# Substitutions in an antibody against a bacterial DinB family protein

Target, a bacterial DinB family protein: MQTISASINPTFKTLIDELRDTCLETVKLINQMEIEHLTEDQMEEILGELSVSVMHLQMHAGFVKEEIDKED

Starting antibody Fv, numbered sequentially along each chain: VH: EVQLEESGPELVRPGTSVKISCKASGYTFTRYPMGWVKQRPGHGFEWIGDIFIFLGQTTNNEKFRGKAILTADTSSSTAYMQLSSLTSEDSAVYFCARGELPSLPMDYWGQGTSVTVSS VL: DIVLTQAAFSNPVTLGASASISCRSSKSLLRSSGRSYLYWYLQKPGQSPQLLIYQRGNHQSGAPDRFSGSGSGTDFTLRISRVEAEDVGVYYCAQRRGLLTTFGGGTKLEIK

Structure prediction before any mutation:
């Protein structure tokens, strides 16, 4: 896991790292949706996990934006 | 230090409503969901729902649909749960608990609010 | 629809001995990442529940490392080494798969 440089405050470093992790998890789930011959149950499980992952992404994108906007 | 302080005990009559508050301190209120949990002797814990304060969204246990309404006031860092159409089955201790993120655990809990519905 | 099953009582243990508490889920709690959505809480008499085992980055529970969790999928065990008198209470497993949460019925730790 990579962290942001020391010139950025520790809160922002943490939020960026969490956003990155969430992005990677979301992409993994999207790739799983593209697997051929999924059963309906398998697709339902992937979509359930994706729904949570997208919600995490929505939150983390917002947190990062708030921290960026504090630069005045 | 994270603290969740719930409002005091409630003694109420059937058919009325009650609103429980949960005041948060020691962290950025909007960045953490708030969950609500019911505990009765012999029934263990029942999850009522979560409010995702940053998103302005809730998820609710179907069993409490129409019974519990979750809200938050960001200016006072206070989460609320309103219970309506009270019956004796609503007599319980109600906890607020901070979640970290969806699917992650509730890490800090309030002290609990006792609600007694008596005829 | 996920049901968590716990025995109501643990086998009584002597102070200083080890105890194990089991939790079984009606459905697998694994994420696609290989992690599980199962968590353990202790409720001591007259107190709020306390999260026992959790670490994610800089976030962690305050419980001693005498508490350890094992298992994955559907069968989970909480192990308590060197049981102390202050460990008395009811232990709950809880799952948070997706946006829903359920709790096990709780297991009361008994000391001989």
């Amino acid at each position: 896991m990579q962290t942001i440089s020391a010139s950025i405050n520790p809160t922002f470093k943490t939020l960026i790292d969490e956003l990155r992790d969430t992005c990677l998890e979301t992409v993994k789930l999207i790739n799983q949706m593209e697997i051929e011959h999924l059963t309906e149950d398998q697709m339902e499980e992937i979509l359930g996990e994706l729904s949570v992952s997208v919600m995490h992404l929505q939150m983390h994108a917002g947190f990062v934006k708030e921290e960026i906007d504090k630069e005045d | 230090e994270v603290q969740l302080e719930e409002s005091g005990p409630e003694l109420v009559r059937p058919g009325t409503s009650v609103k429980i508050s949960c005041k948060a301190s020691g962290y950025t209120f909007t960045r953490y969901p708030m969950g609500w949990v019911k505990q009765r002797p012999g029934h263990g814990f029942e999850w009522i729902g979560d409010i995702f304060i940053f998103l302005g969204q809730t998820t609710n246990n179907e069993k409490f649909r129409g019974k519990a309404i979750l809200t938050a006031d960001t200016s006072s860092s206070t989460a609320y749960m309103q219970l309506s159409s009270l019956t004796s089955e609503d007599s319980a201790v109600y906890f607020c608990a901070r979640g970290e993120l969806p699917s992650l655990p509730m890490d800090y809990w309030g002290q609990g609010t006792s609600v007694t519905v008596s005829s | 629809d996920i049901v968590l099953t716990q025995a109501a009582f643990s086998n009584p243990v002597t102070l200083g001995a080890s105890a194990s508490i089991s939790c079984r889920s009606s459905k697998s709690l694994l994420r696609s990442s290989g992690r599980s959505y199962l968590y353990w809480y202790l409720q001591k008499p007259g107190q709020s529940p306390q999260l026992l085992i959790y670490q994610r980055g800089n976030h962690q529970s305050g419980a001693p490392d005498r508490f350890s969790g094992s298992g994955s999928g559907t069968d989970f065990t909480l192990r308590i080494s060197r049981v102390e008198a202050e460990d008395v209470g009811v232990y709950y497993c809880a799952q948070r798969r997706g946006l829903l949460t359920t709790f096990g019925g709780g297991t009361k730790l008994e000391i001989k």

All structures and binding outcomes here come from computation rather than experiment.

1. With arginine in place of light Gly98 and alanine in place of light Leu99, predicted affinity falls far below that of the starting design, the current lead. In CDR-L3, Gly98 grazes target Val52, while Leu99 rests against target Val52 and Met55. The variant has no reliable pose, so crowding by arginine and lost hydrophobic contact are only possible explanations.

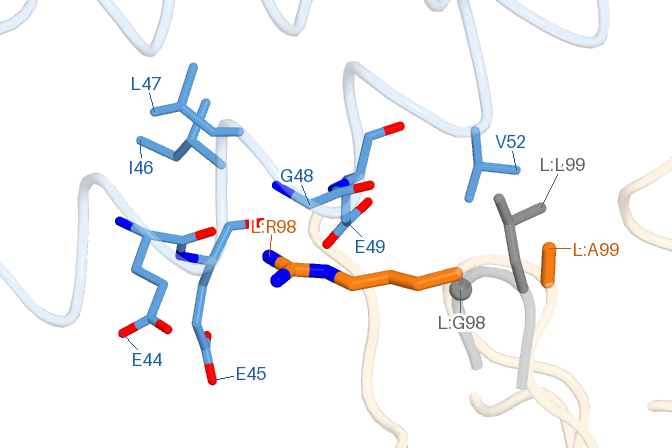
Light Arg98 and Ala99 are overlaid on the earlier pose near target Glu49 and Val52, with old side chains gray, new ones orange and target residues blue. Dashes in these pictures mark polar contacts in a single prediction; only those that persist from model to model count as bonds in the text.

2. Carrying phenylalanine in place of heavy Arg31, leucine in place of heavy Pro33, valine in place of heavy Leu55 and lysine in place of light Arg31, the binder is predicted to bind far worse. Heavy Arg31 in CDR-H1 forms salt bridges with target Glu66 and Glu67, which phenylalanine cannot do. Heavy Leu55 in CDR-H2 covers target Met55, Gln58 and Met59, and valine has less reach. No dependable pose emerges to separate these effects.

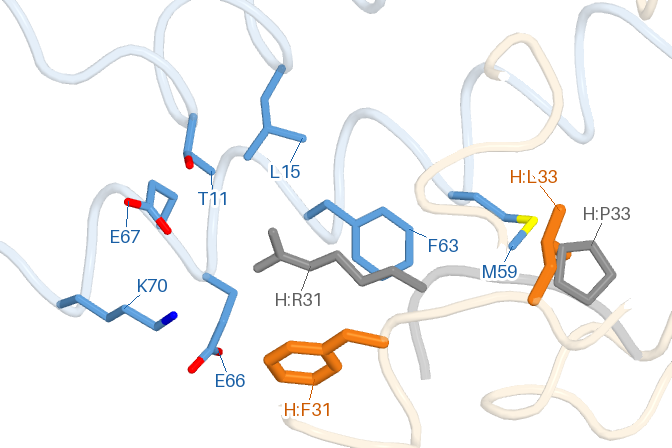
Heavy Phe31 and Leu33 appear with target Met59, Phe63, Glu66 and Glu67.

3. After tyrosine in place of heavy Arg31, arginine in place of heavy Phe54, threonine in place of heavy Pro102 and phenylalanine in place of light Leu99, predicted binding is far weaker. In the lead, heavy Phe54 lies against target Gly62, Phe63 and Glu66, and heavy Pro102 against target Met55, His56 and Met59. Disturbing several contact sites at once probably costs too much, though the new pose is uncertain.

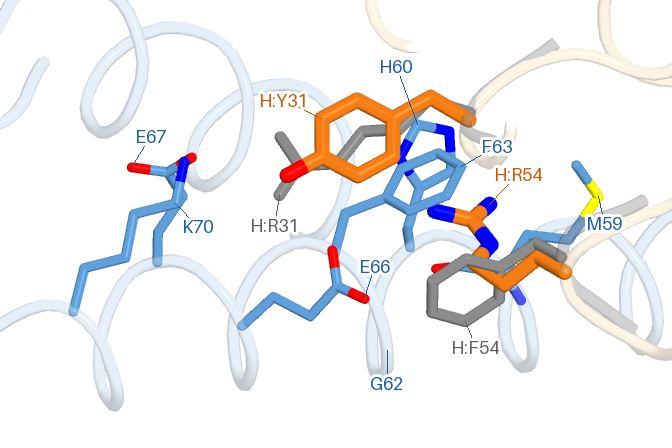
Heavy Tyr31 and Arg54 are overlaid on the earlier pose near target Phe63, Glu66 and Glu67.

4. With threonine in place of heavy Arg31, asparagine in place of light Arg31, serine in place of light Gly98 and isoleucine in place of light Leu99, computed affinity is severely compromised. Threonine cannot keep the heavy chain's salt bridges, and isoleucine branches closer to the backbone than leucine, which may alter the fit at target Val52. Without a trustworthy pose, both reasons remain conjecture.

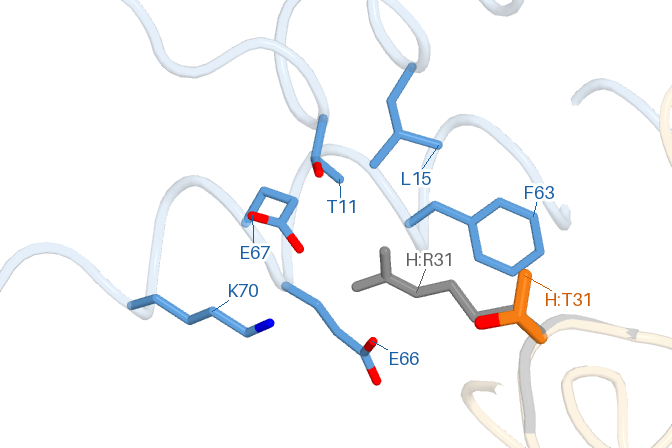
Heavy Thr31 is overlaid on the earlier pose near target Phe63, Glu66 and Glu67.

5. Carrying tyrosine in place of both heavy Phe52 and heavy Leu104, the binder is expected to bind about as well as the current lead. Tyr52 keeps target Met55 and adds Met59, while Tyr104 reaches target His56, where leucine had no consistent partner. Extra contacts need not bring a gain, and the lead is unchanged.

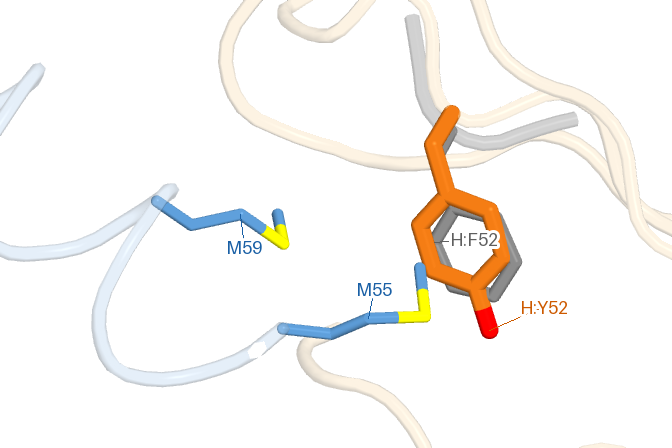
Heavy Tyr52 is shown beside target Met55 and Met59.

6. After threonine in place of both light Arg31 and light Ser33, predicted binding is better than that of the current lead. In CDR-L1, Ser33 only brushed target Glu25 and Lys28, whereas Thr33 hydrogen-bonds to Glu25 and nestles against it, Lys28 and Leu29. Thr31 gives up most of arginine's contact with target Glu49, while light Ser32 gains a backbone hydrogen bond to target Gln32. Threonine's added methyl group plausibly improves the fit at light 33, although neither substitution is tested alone. Both are carried forward.

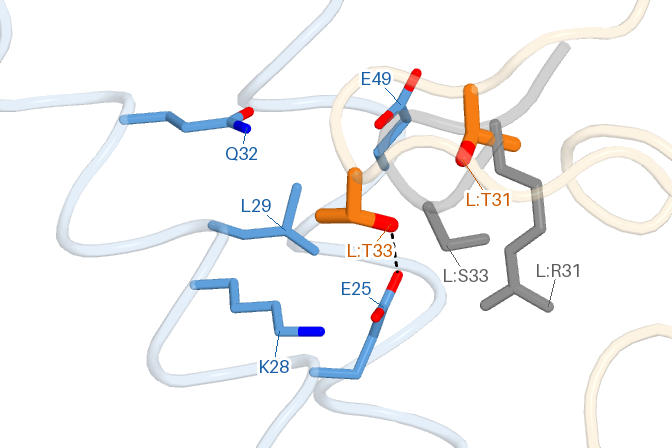
Light Thr31 and Thr33 appear with target Glu25, Lys28, Leu29 and Glu49.

7. With alanine in place of heavy Phe54, leucine in place of light Ser32, lysine in place of light Arg35 and threonine in place of light Leu99, predicted affinity drops. Leu32 gains contacts with target Leu29, Glu45 and Ile46. However, Ala54 retains only target Phe63, Thr99 hardly reaches target Val52, and Lys35 keeps the salt bridge to target Glu25 but loses the one to Asp21. These losses seem to outweigh the gain, and the lead stands.

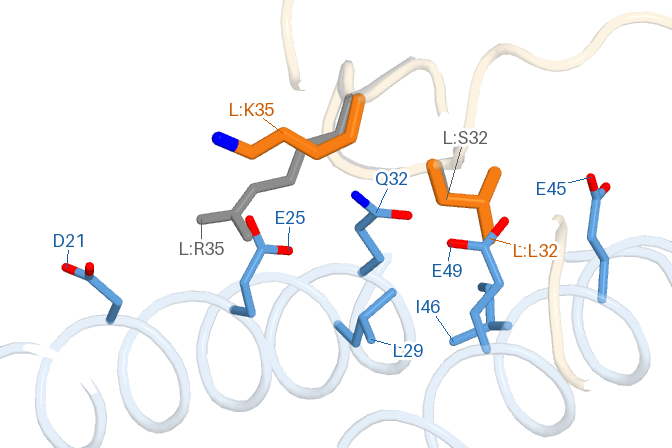
Light Leu32 and Lys35 appear with target Asp21, Glu25, Leu29 and Ile46.

8. Carrying arginine in place of heavy Phe52, leucine in place of heavy Phe54, proline in place of light Gly98 and lysine in place of light Leu99, the binder is predicted to bind much more weakly. Two charged side chains replace hydrophobic ones that met target Val52, Met55 and Met59. Burying charge there is probably costly, but no credible pose is available to show it.

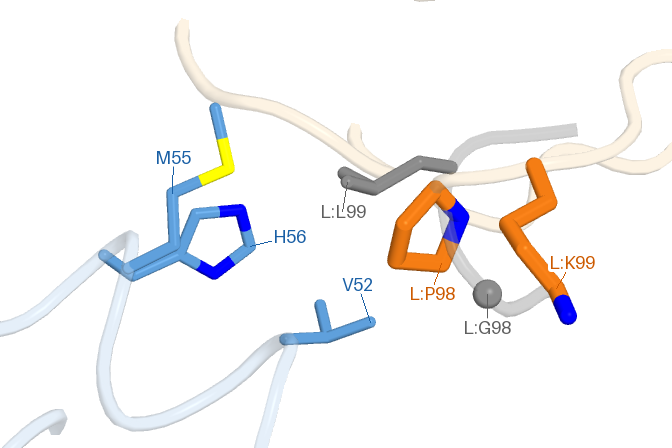
Light Pro98 and Lys99 are overlaid on the earlier pose near target Val52, Met55 and His56.

9. After phenylalanine in place of heavy Leu55 and arginine in place of light Thr31, modelled binding is far worse, and the pose is unresolved. The starting design accommodated light Arg31, so suspicion falls mainly on Phe55. Its rigid ring may not fit where leucine meets target Met55, Gln58 and Met59.

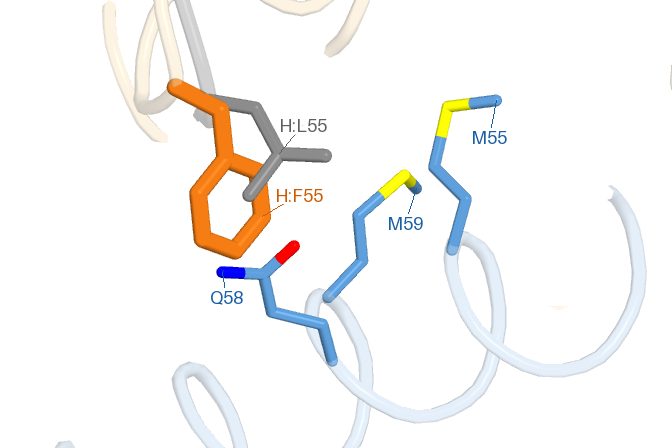
Heavy Phe55 is shown with target Met55, Gln58 and Met59.

10. With valine in place of heavy Phe52 and aspartate in place of light Thr33, expected affinity declines. Val52 keeps target Met59 but loses Met55. Asp33 only skims target Lys28, losing the hydrogen bond to Glu25 and the contact with Leu29, and the pose shifts. Repulsion between aspartate and target Glu25 may add to the cost of the smaller valine. The lead is retained.

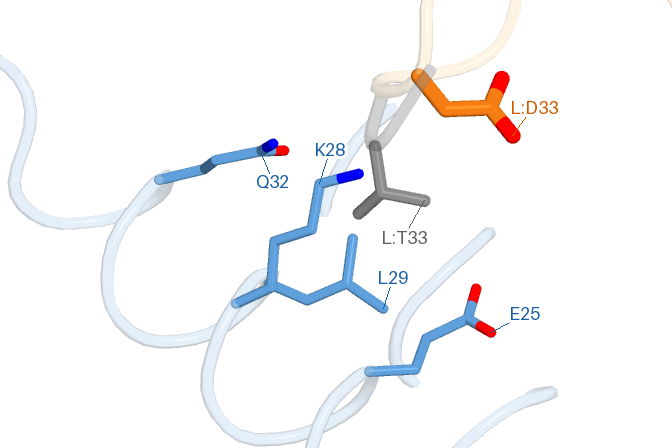
Light Asp33 is shown with target Glu25, Lys28 and Leu29.

11. Carrying tyrosine in place of heavy Phe52, isoleucine in place of heavy Leu101, tyrosine in place of heavy Leu104 and leucine in place of light Ser32, the binder is predicted to outperform the current lead. Leu32 gives up serine's side-chain hydrogen bond to target Glu49 but lies against target Leu29, Glu45, Ile46 and Glu49, keeping its backbone bonds to Gln32 and Glu49. In CDR-H3, Ile101 trades target Phe63 for His56 while holding Met59 and His60. Tyr52 keeps the same partners, and Tyr104 has no lasting contact. The tyrosines made little difference in variant 5, so Leu32 and Ile101 are the likelier contributors. All four are carried forward.

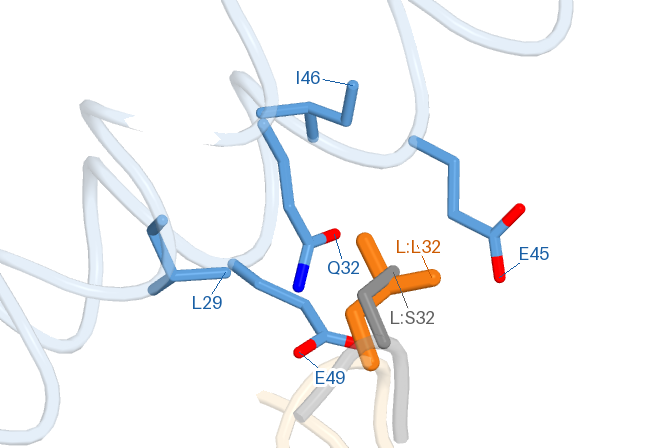
Light Leu32 is shown with target Leu29, Gln32, Glu45, Ile46 and Glu49.

12. After methionine in place of heavy Leu55, lysine in place of light Thr31, glutamate in place of light Leu32 and threonine in place of light Arg56, computed binding is far poorer. The pose moves, leaving Lys31 and Glu32 by target Asp21. Heavy Met55 lacks leucine's contact with target Met59, and heavy Arg31 loses its salt bridge to target Glu67. Glutamate at light 32 may be repelled from its former site beside target Glu45 and Glu49.

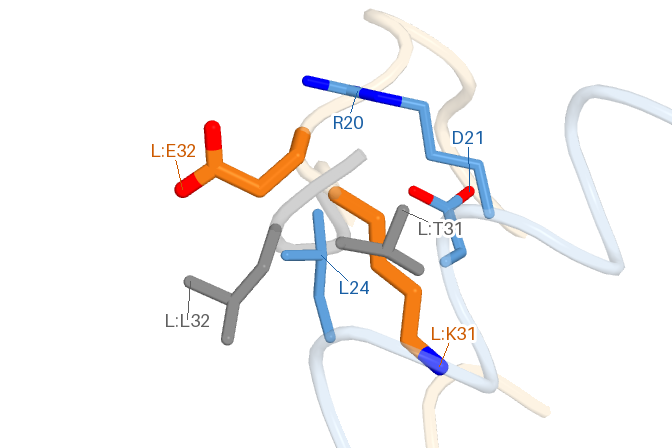
Light Glu32 and Lys31 appear near target Arg20, Asp21 and Leu24, with the old binder overlaid on the new pose.

13. With glycine in place of heavy Phe54, serine in place of heavy Pro102, lysine in place of light Arg35 and serine in place of light Leu99, predicted affinity falls sharply. Ser102 gains a hydrogen bond to target His60, and Lys35 still pairs with target Glu25. Yet Gly54 scarcely touches target Met59, and Ser99 only grazes target Val52, Met55 and His56. One new polar bond apparently cannot replace so much hydrophobic contact.

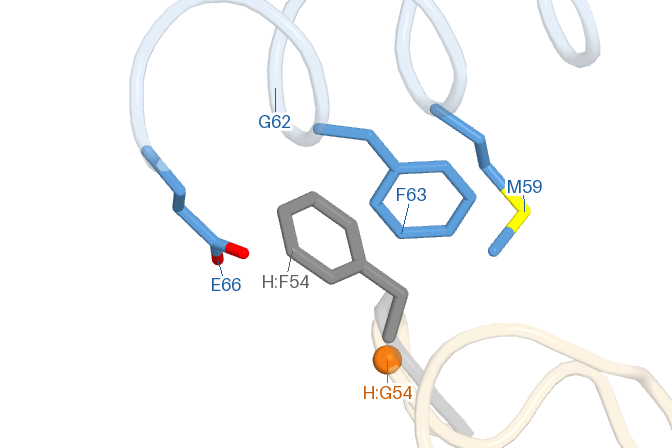
Heavy Gly54 is shown with target Met59, Gly62, Phe63 and Glu66.

14. Carrying phenylalanine in place of heavy Thr30, tyrosine in place of light Thr33, histidine in place of light Arg35 and asparagine in place of light Arg56, the binder is expected to bind far worse. Heavy Thr30 and light Arg56 are peripheral, but light Thr33 and Arg35 both engage target Glu25. Tyrosine may be too bulky there, and mostly neutral histidine is a poor salt-bridge partner, though no firm pose confirms this.

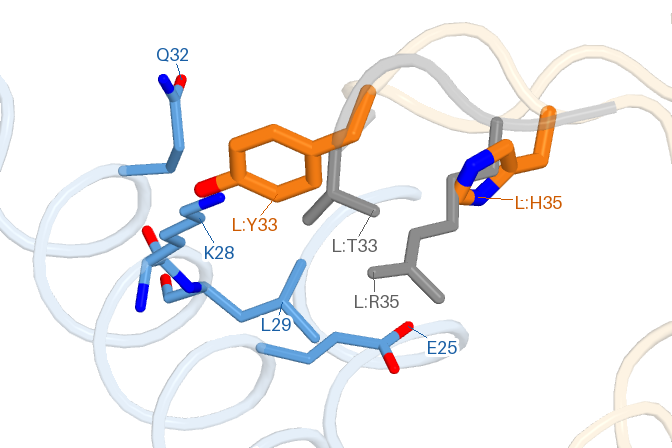
Light Tyr33 and His35 appear with target Glu25, Lys28 and Leu29.

15. After lysine in place of heavy Arg31 and glycine in place of heavy Phe54, predicted binding is far below that of the current lead. Lys31 still touches target Phe63 but loses both salt bridges, despite keeping the positive charge. Gly54 makes no stable contact. Both losses probably matter, though their shares cannot be separated.

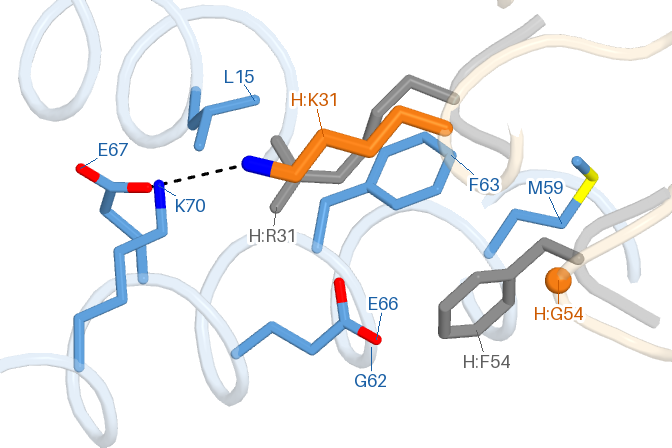
Heavy Lys31 and Gly54 appear with target Met59, Phe63, Glu66 and Glu67.

The best design overall is variant 11, with heavy Tyr52, Ile101 and Tyr104 and light Thr31, Leu32 and Thr33. It has a confidently modelled interface and is predicted to bind far better than the starting design.

Its sequence: VH: EVQLEESGPELVRPGTSVKISCKASGYTFTRYPMGWVKQRPGHGFEWIGDIYIFLGQTTNNEKFRGKAILTADTSSSTAYMQLSSLTSEDSAVYFCARGEIPSYPMDYWGQGTSVTVSS VL: DIVLTQAAFSNPVTLGASASISCRSSKSLLTLTGRSYLYWYLQKPGQSPQLLIYQRGNHQSGAPDRFSGSGSGTDFTLRISRVEAEDVGVYYCAQRRGLLTTFGGGTKLEIK

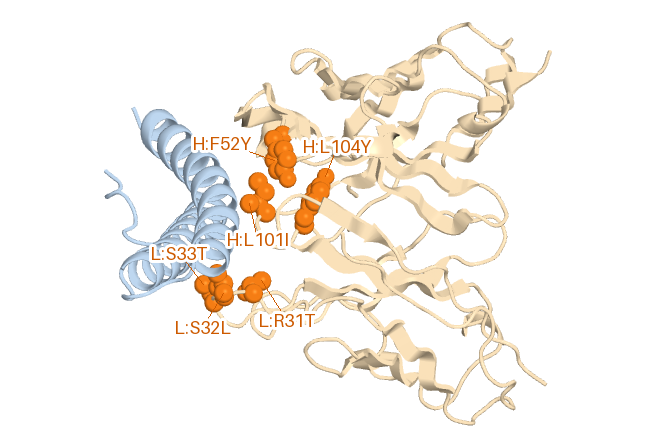
The final complex shows the target in pale blue, the binder in pale orange and the side chains that differ from the start as orange spheres.

The predictions favor hydrophobic coverage of the target's helical surface from Val52 to Phe63. It comes from aromatic rings at heavy 52 and 54, leucines at heavy 55 and light 99, and heavy Ile101 and Pro102. Around target Leu29, they favor leucine at light 32 and a compact, hydrogen-bonding threonine at light 33. Arginines suit the flanking acidic residues: heavy 31 pairs with target Glu66 and Glu67, light 35 with Glu25, and light 97 with Glu45 and Glu49.

The predictions disfavor shrinking or charging the hydrophobic contacts, putting acids at light 32 or 33, and adding bulky rings at heavy 55 or light 33. Every variant that replaces heavy Arg31, heavy Phe54 or light Leu99 fares worse. Because substitutions always come in groups, each preference for a single position remains an inference.